User: The target is a helix-turn-helix protein from Clostridioides, possibly just one domain of it. Where does the binder sit?

Target: MDLIKQIISKKNEMNLSRVKFARYIGVSIRTIERLENGERVASKTLKKIVESLDLDVDYHEYADIQVKKIQFLSWNGGKSTRVYIYEEWIEYLRISKEYPQVDLFFYEDEIWIKKHREKYIEDINLIDKTTKTIFFSNTLKLTIPINWLRELNISEKEPYVSLNLCKDKIILKKTEKILK

Starting binder, a 70-residue minibinder: MRIRFEVEGREQEVHVELSDAGYAEAQYVDDGNVIPVRIELDPKKRVYAVQVLLPSGRAVYVEVPVADAQ

Folding the sequences together gives this model.
Amino acid sequence: MDLIKQIISKKNEMNLSRVKFARYIGVSIRTIERLENGERVASKTLKKIVESLDLDVDYHEYADIQVKKIQFLSWNGGKSTRVYIYEEWIEYLRISKEYPQVDLFFYEDEIWIKKHREKYIEDINLIDKTTKTIFFSNTLKLTIPINWLRELNISEKEPYVSLNLCKDKIILKKTEKILK
Amino acid sequence: MRIRFEVEGREQEVHVELSDAGYAEAQYVDDGNVIPVRIELDPKKRVYAVQVLLPSGRAVYVEVPVADAQ
Repeated sequence: MDLIKQIISKKNEMNLSRVKFARYIGVSIRTIERLENGERVASKTLKKIVESLDLDVDYHEYADIQVKKIQFLSWNGGKSTRVYIYEEWIEYLRISKEYPQVDLFFYEDEIWIKKHREKYIEDINLIDKTTKTIFFSNTLKLTIPINWLRELNISEKEPYVSLNLCKDKIILKKTEKILK
Repeated sequence: MRIRFEVEGREQEVHVELSDAGYAEAQYVDDGNVIPVRIELDPKKRVYAVQVLLPSGRAVYVEVPVADAQ
């Protein structure tokens, strides 16, 4: 049973209205509406719901896709393309501030971001691989190779990407701006 | 501008011009190694946040007051 179905099943077992169920968990009634309609719910909110209902699931496998805008930066001496990443996700992947390396794997229509390791199993579908460093400042940023972004048709005019946290990686894909 | 900072007991200096977003990348040479440095302005703390990427793969973090940079 998927996580959303488990949450709704729990609400039905408790025989609670949307209002009372939202109050019990400590989330907005709109959050419950989103769950029931199959709409996106943020991973932070899913964590709260899972903990409040004492569900034995890894909520990160059910987390929403985060939509981010690629930053196209220029300074004297260079250009950089980077994306903000949630600190919570980097902690989940066991990547530390002191050793902030990640491996980037380029596939046909997506980029995988994984904890840096010396060896990975060869994959016939892999187009390219590189090692990058997360910049830990007041936010967390990761430089993405600009040529990979171009291959994905990501540009200043269409700069939006989705980030999806999985068990051992973050998947980056081209997406459209979030609508209402 | 010049930003000075200490890494493992040794003073280092980089010359940079920050982007409009308050970001730059730089490097310095230490014992034959090119050491990458990333710098970003934190306007609330009034510091430059500096990340230094050592050859070992370890990162060192230093904050340099805006008042000390010129």

Expert: It lies across strands and loops of the target, including W75, N76, R82, K141 and the stretches K97 to Q101 and T133 to N138. All structures and outcomes here are computed, and none is measured in an assay.

User: Round 1 makes D42Y+A59L in the binder. What happens?

Expert: D42 grazes the target's N138, while A59 forms a backbone hydrogen bond with E98 and rests on P100. The result is a large predicted loss, so the starting design remains the running best. The variant has no reliable pose; the bulkier side chains may not fit, but their effects cannot be separated.

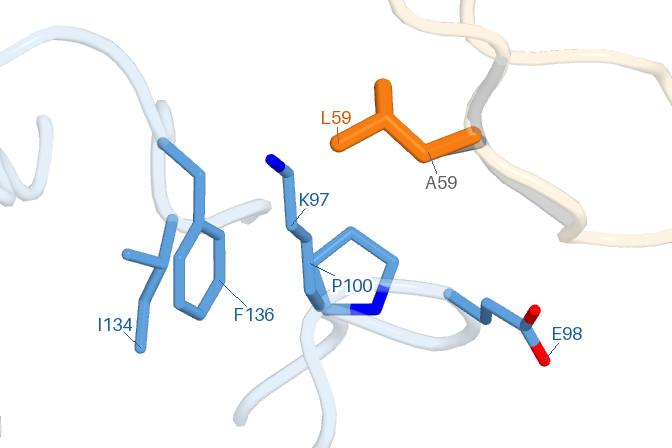
A59L, overlaid on the earlier pose near target E98 and P100, with the old side chain gray, the new one orange and target residues blue. Throughout, dashed lines are the polar contacts of just the one model drawn; the text counts only contacts that most of the models share.

User: What about R38T?

Expert: The binder's R38 hydrogen-bonds to the backbone of target T133 and lies against T133 and F135. Predicted affinity increases, and R38T is carried forward. T38 touches only F135, and binder L53 shifts from T133 to Q101. Shedding a positive charge may help on a face that already carries the target's R82 and K141.

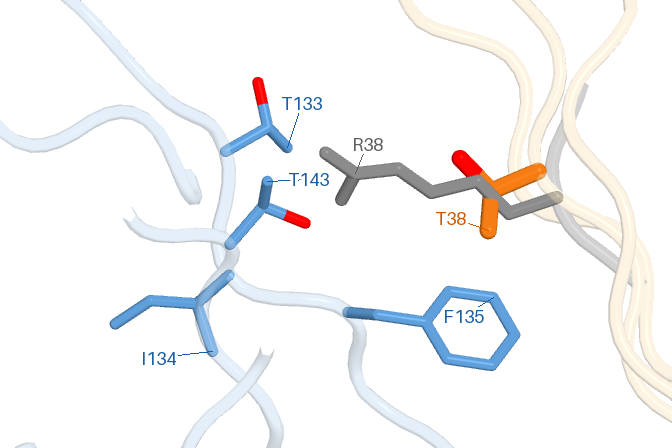
R38T beside target T133 and F135.

User: And T38M+A49F on top of that?

Expert: T38 rests on target F135, which A49 hardly reaches. The pair brings a predicted gain and joins the running best. M38 contacts T133 and F135, F49 covers F135, F136 and S137, and binder Q51 gains a hydrogen bond to the F136 backbone. Fuller nonpolar packing around F135 is the likely reason, though neither mutation can be credited alone.

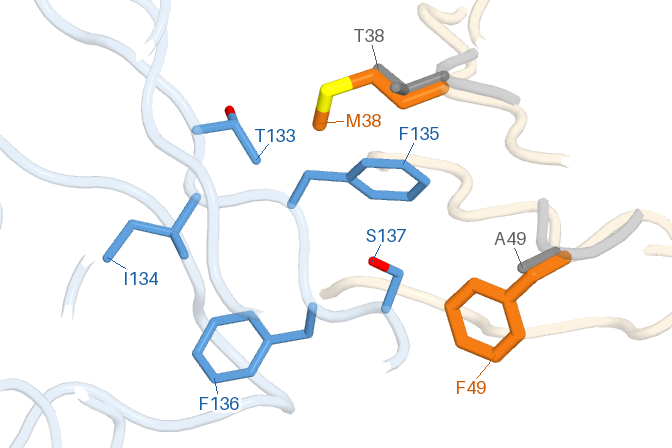
T38M+A49F with target T133, F135, F136 and S137.

User: What does R46A do?

Expert: Binder R46 has no lasting contact with the target. Predicted affinity is essentially unchanged, and the running best keeps arginine. Alanine makes no steady contact either, so this position appears to lie outside the interface.

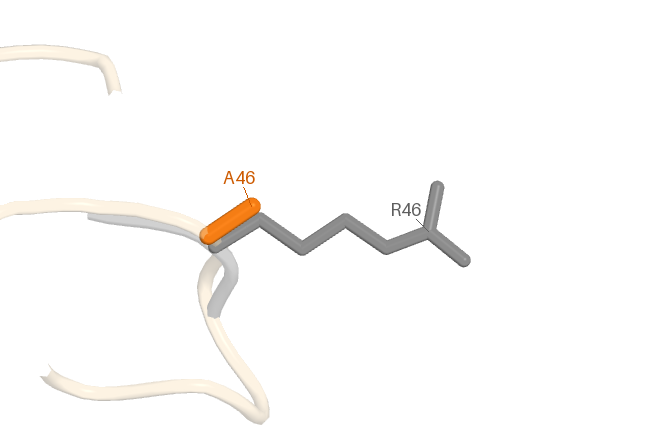
R46A, with no target residue close enough to draw.

User: How does G57A+A59I fare?

Expert: G57 skims target E98 through Q101, and A59 pairs with the E98 backbone while touching P100. This variant is expected to be a much weaker binder and is dropped. I59 still meets P100, but the backbone bond disappears, and binder L53 and R58 lose contacts with this loop. Added bulk at either position probably spoils the close approach that backbone pairing needs.

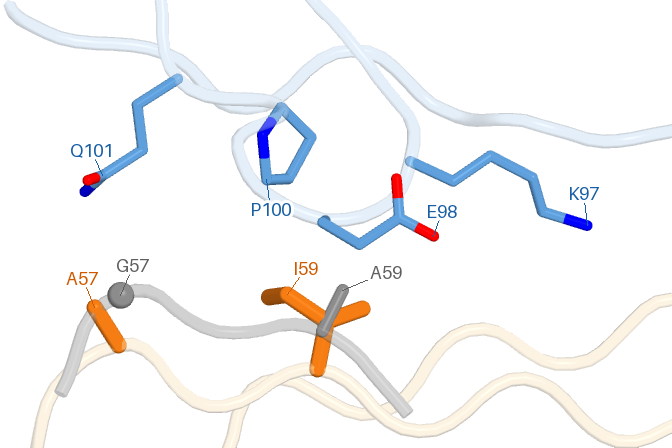
G57A+A59I against target E98, P100 and Q101.

User: Round 6 is E17L+E25W. What follows?

Expert: E17 touches and hydrogen-bonds to target N76, and E25 lies against W75. Predicted affinity decreases, so both glutamates stay. L17 touches N76 without the bond, W25 finds no steady partner, and binder Y23 loses W75 and R82. A looser fit around W75 may explain it, with either mutation contributing.

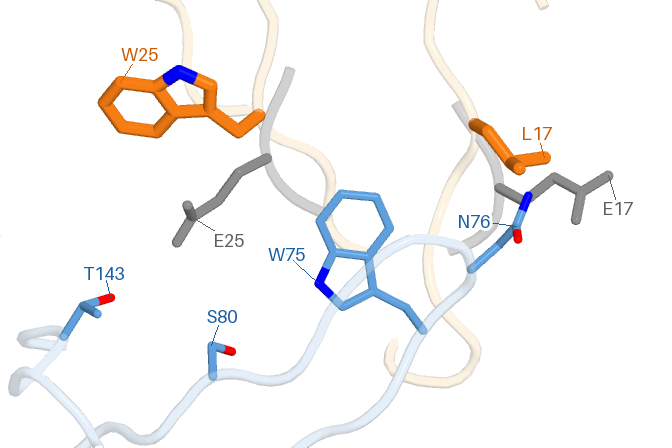
E17L+E25W near target W75 and N76.

User: What about E40H+Q51I?

Expert: E40 forms salt bridges with target R82 and K141 and a hydrogen bond to S137. Q51 bonds to the backbone of I134 and F136, and both binder residues lean on F135. The predicted loss is large, and the pair is discarded. No dependable pose emerges, plausibly because histidine cannot supply the negative charge and isoleucine's side chain cannot hydrogen-bond.

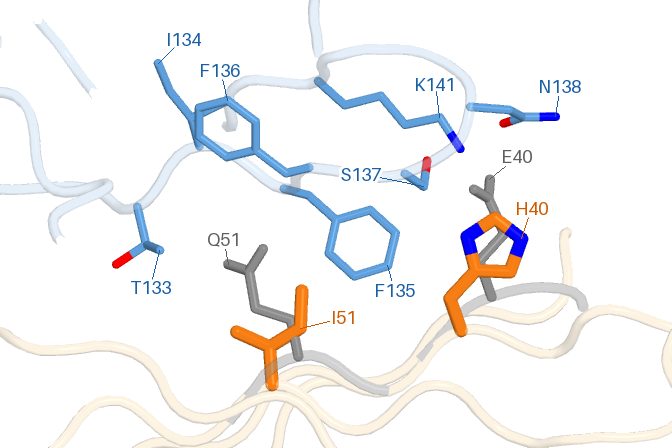
E40H+Q51I among target I134, F135, F136, S137 and K141.

User: And M38K?

Expert: M38 lies over target T133 and F135. Predicted affinity decreases sharply, so methionine stays. K38 touches F135 and bonds to the T133 backbone, as arginine does, while Q51 loses its bond to F136. Both basic residues fare poorly here, suggesting that the positive charge costs more than the hydrogen bond returns.

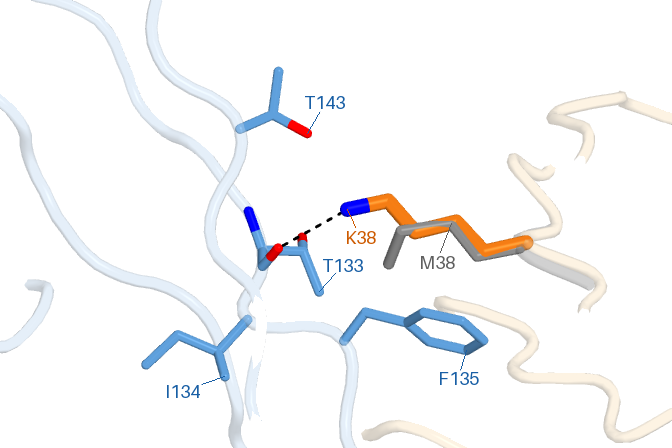
M38K next to target T133 and F135.

User: What happens with E17T?

Expert: E17 sits in a binder loop, hydrogen-bonded to target N76. There is no clear predicted change, and the running best stands. T17 gives up N76 and merely brushes W75, so the glutamate's bond seems to be worth little.

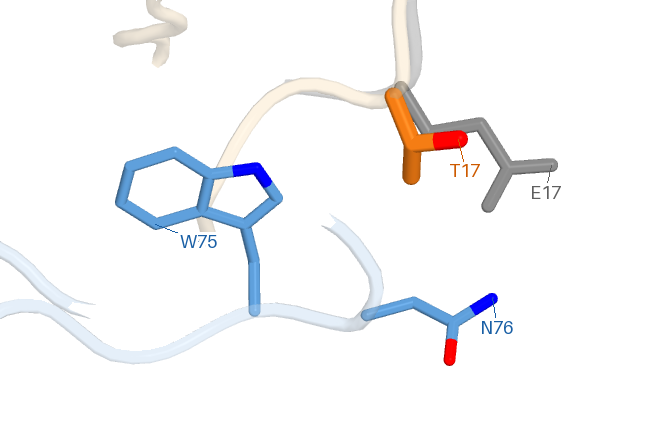
E17T near target W75 and N76.

User: Round 10 is M38V+E40Y. How does it go?

Expert: M38 contacts target T133 and F135, while E40 engages R82, K141, S137 and F135. A large predicted loss follows, and neither is kept. Both new residues retain only F135. Losing the salt bridges is the likeliest cause, although the shorter valine may contribute.

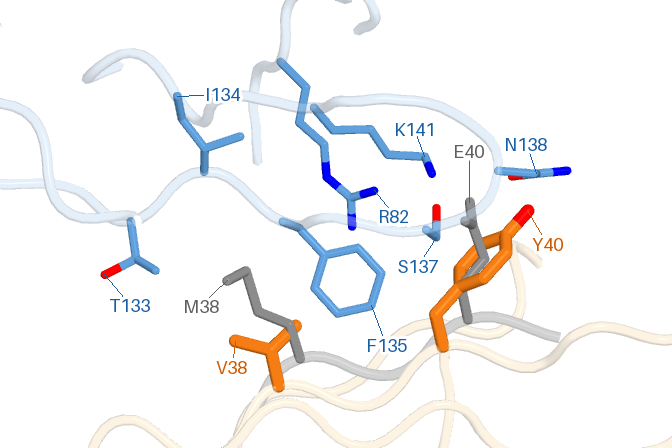
M38V+E40Y with target R82, T133, F135, S137 and K141.

User: What about E25I alone?

Expert: E25 rests against target W75. The mutant is expected to be a weaker binder and is set aside. I25 scarcely reaches W75, and binder E17, Y23 and Q51 each lose a contact. Since tryptophan also loses W75, the flexible glutamate seems to fit better than bulky nonpolar groups, even beside an aromatic ring.

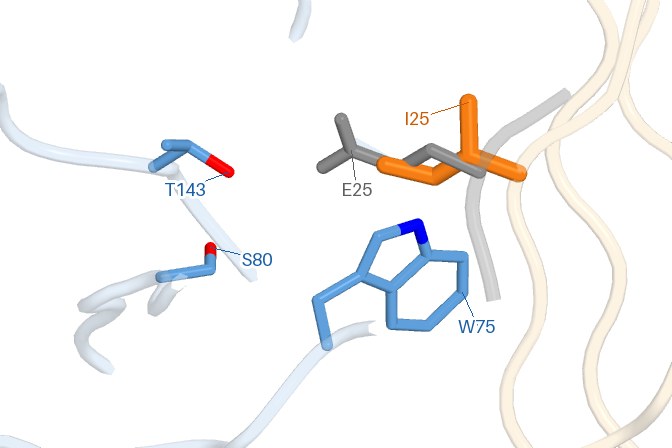
E25I beside target W75 and S80.

User: And E17S?

Expert: This again replaces the glutamate bonded to target N76. Predicted affinity holds about level, leaving the running best as it is. Like threonine, serine only grazes W75, further suggesting that this side-chain bond is dispensable.

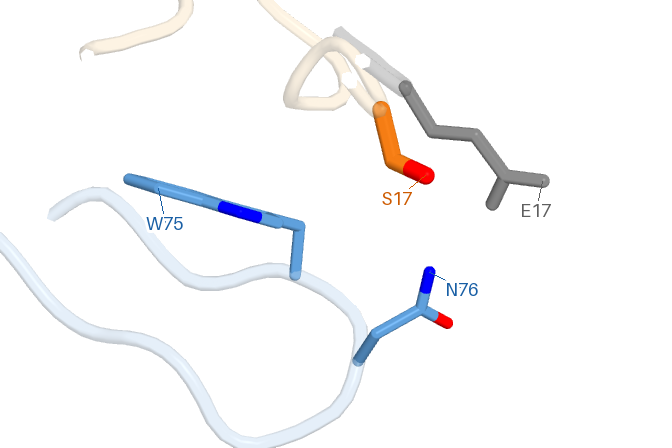
E17S near target W75 and N76.

User: What does Y61F do?

Expert: Binder Y61 lies against target K97 and F136 and hydrogen-bonds to the K97 backbone. The outcome is a predicted loss, so tyrosine remains. F61 preserves the ring contacts but lacks the bond, and binder S19 loses W75. The hydroxyl is the only chemical difference, so its hydrogen bond probably matters.

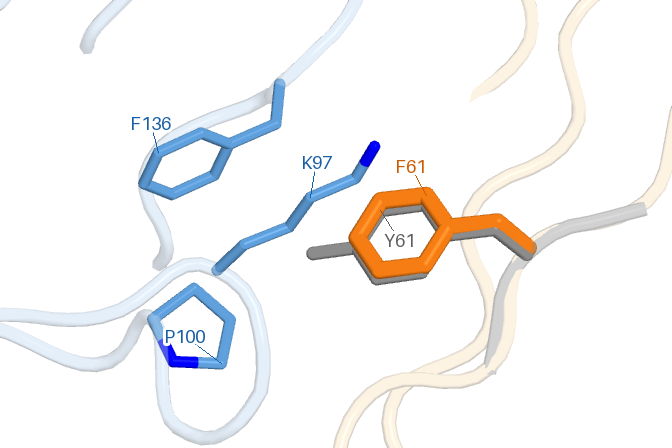
Y61F with target K97, P100 and F136.

User: Round 14 is E17D+M38E. What is the result?

Expert: E17 bonds to target N76, and M38 covers T133 and F135. Predicted affinity is about the same, and the pair is not adopted. D17 still touches N76, E38 keeps F135, and binder E25 gains a hydrogen bond to S80. Position 38 appears to tolerate negative charge better than positive, though the two mutations could be offsetting each other.

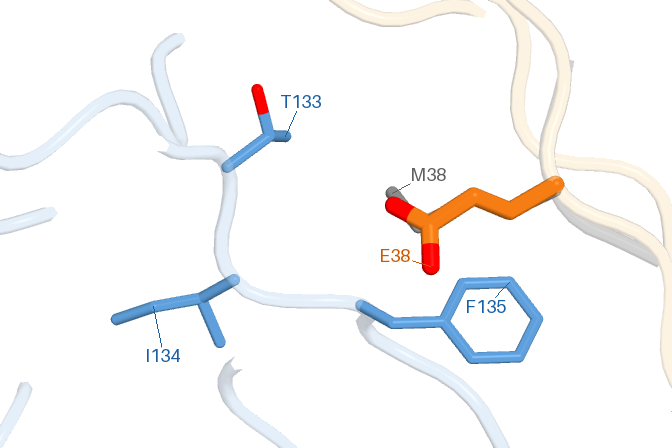
M38E beside target T133 and F135.

User: How about L53D?

Expert: L53 nestles against target P100 and Q101. Predicted affinity decreases, and leucine is retained. D53 instead hydrogen-bonds to T133, which M38 no longer touches. A charged group seems a poor trade for nonpolar packing on the proline, even with a new bond.

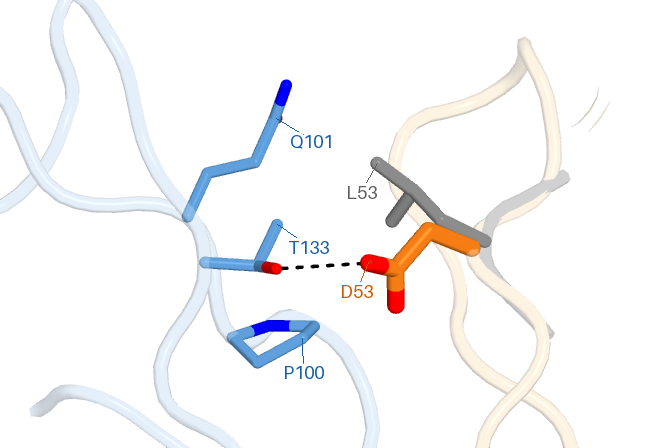
L53D among target P100, Q101 and T133.

User: And R58N?

Expert: Binder R58 runs along target E98 and Y99. The variant is expected to be a far weaker binder and is not kept. N58 touches and hydrogen-bonds to Y99 but loses E98, while binder S19, Q51 and L53 also shed contacts. Arginine's length, and perhaps its charge near E98, may help seat the binder.

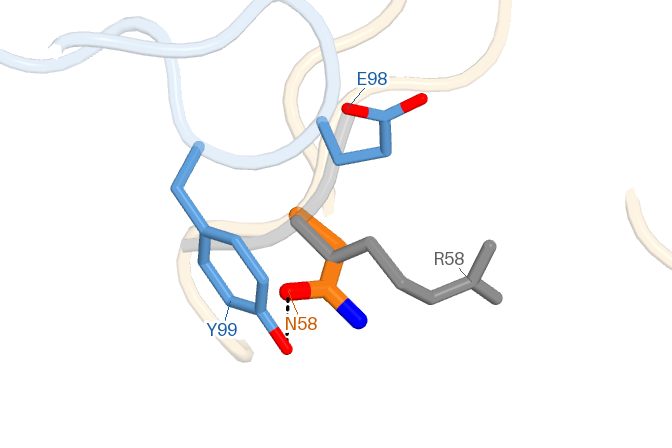
R58N with target E98 and Y99.

User: What happens with E17D+I35V?

Expert: E17 bonds to target N76, whereas I35 has no steady target contact. This gives a predicted gain and becomes the running best. D17 now pairs backbone to backbone with N76, and binder S19 also bonds to the N76 backbone. The shorter side chain may let the loop settle closer. V35 makes no steady contact, but an indirect effect is possible, especially as E17D brings no net predicted gain alongside M38E.

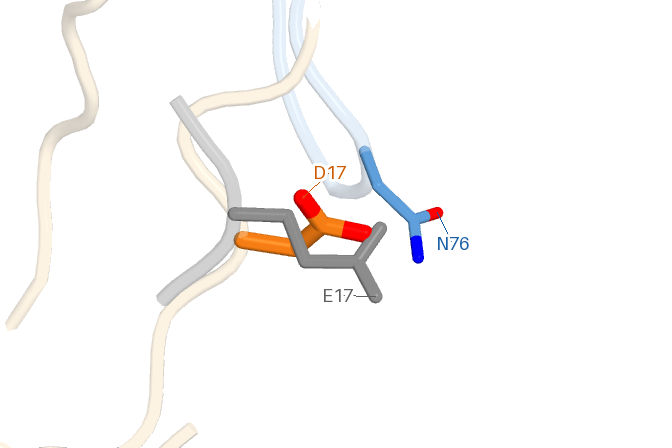
E17D beside target N76.

User: What about Y23H+A24L?

Expert: Y23 spans target L73, W75 and F135, and A24 touches W75. Predicted affinity decreases steeply, so the running best is unchanged. H23 reaches only R82, L24 has no steady contact, and D17 and S19 lose contacts with N76 and W75. The smaller, more polar ring probably covers this hydrophobic patch poorly, and leucine may add to the disruption.

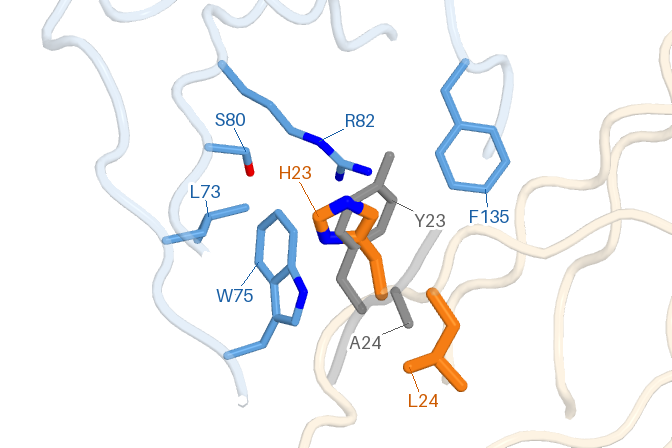
Y23H+A24L with target L73, W75, R82 and F135.

User: Which design is best overall?

Expert: The one from round 17, which differs from the start by E17D+I35V+R38M+A49F. It is expected to be a much stronger binder than the starting design, and its interface is modelled with confidence.

Final binder: MRIRFEVEGREQEVHVDLSDAGYAEAQYVDDGNVVPVMIELDPKKRVYFVQVLLPSGRAVYVEVPVADAQ

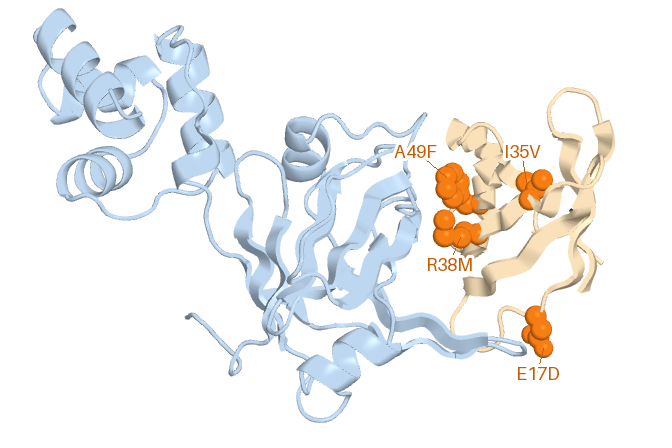
The final complex, with the target pale blue, the binder pale orange and side chains that differ from the start as orange spheres.

User: So what does this target want from a binder?

Expert: The predictions favor covering the target's F135 and its neighbours with large aromatic or nonpolar side chains, here binder Y23, M38 and F49. Polar anchors accompany them: an acid at binder position 40 facing target R82 and K141, an amide at 51 for the I134 and F136 backbone, and tyrosine at 61 for the K97 backbone.

Along the target's E98 to Q101 loop, they favor leucine at binder position 53, arginine at 58 and small residues at 57 and 59. Near target W75 and N76, they favor binder A24, E25 and a loop making backbone hydrogen bonds through D17 and S19. Several of these preferences rest on paired mutations and are less certain, while position 17 accepts small polar residues and 46 seems to matter little.

The changes to avoid, by these predictions, are positive charge at 38, an acid at 53, bulky nonpolar groups at 25, added bulk at 57 or 59, and removing the polar anchors. A new hydrogen bond is no guarantee: K38, D53 and N58 each make one, and each comes with a predicted loss.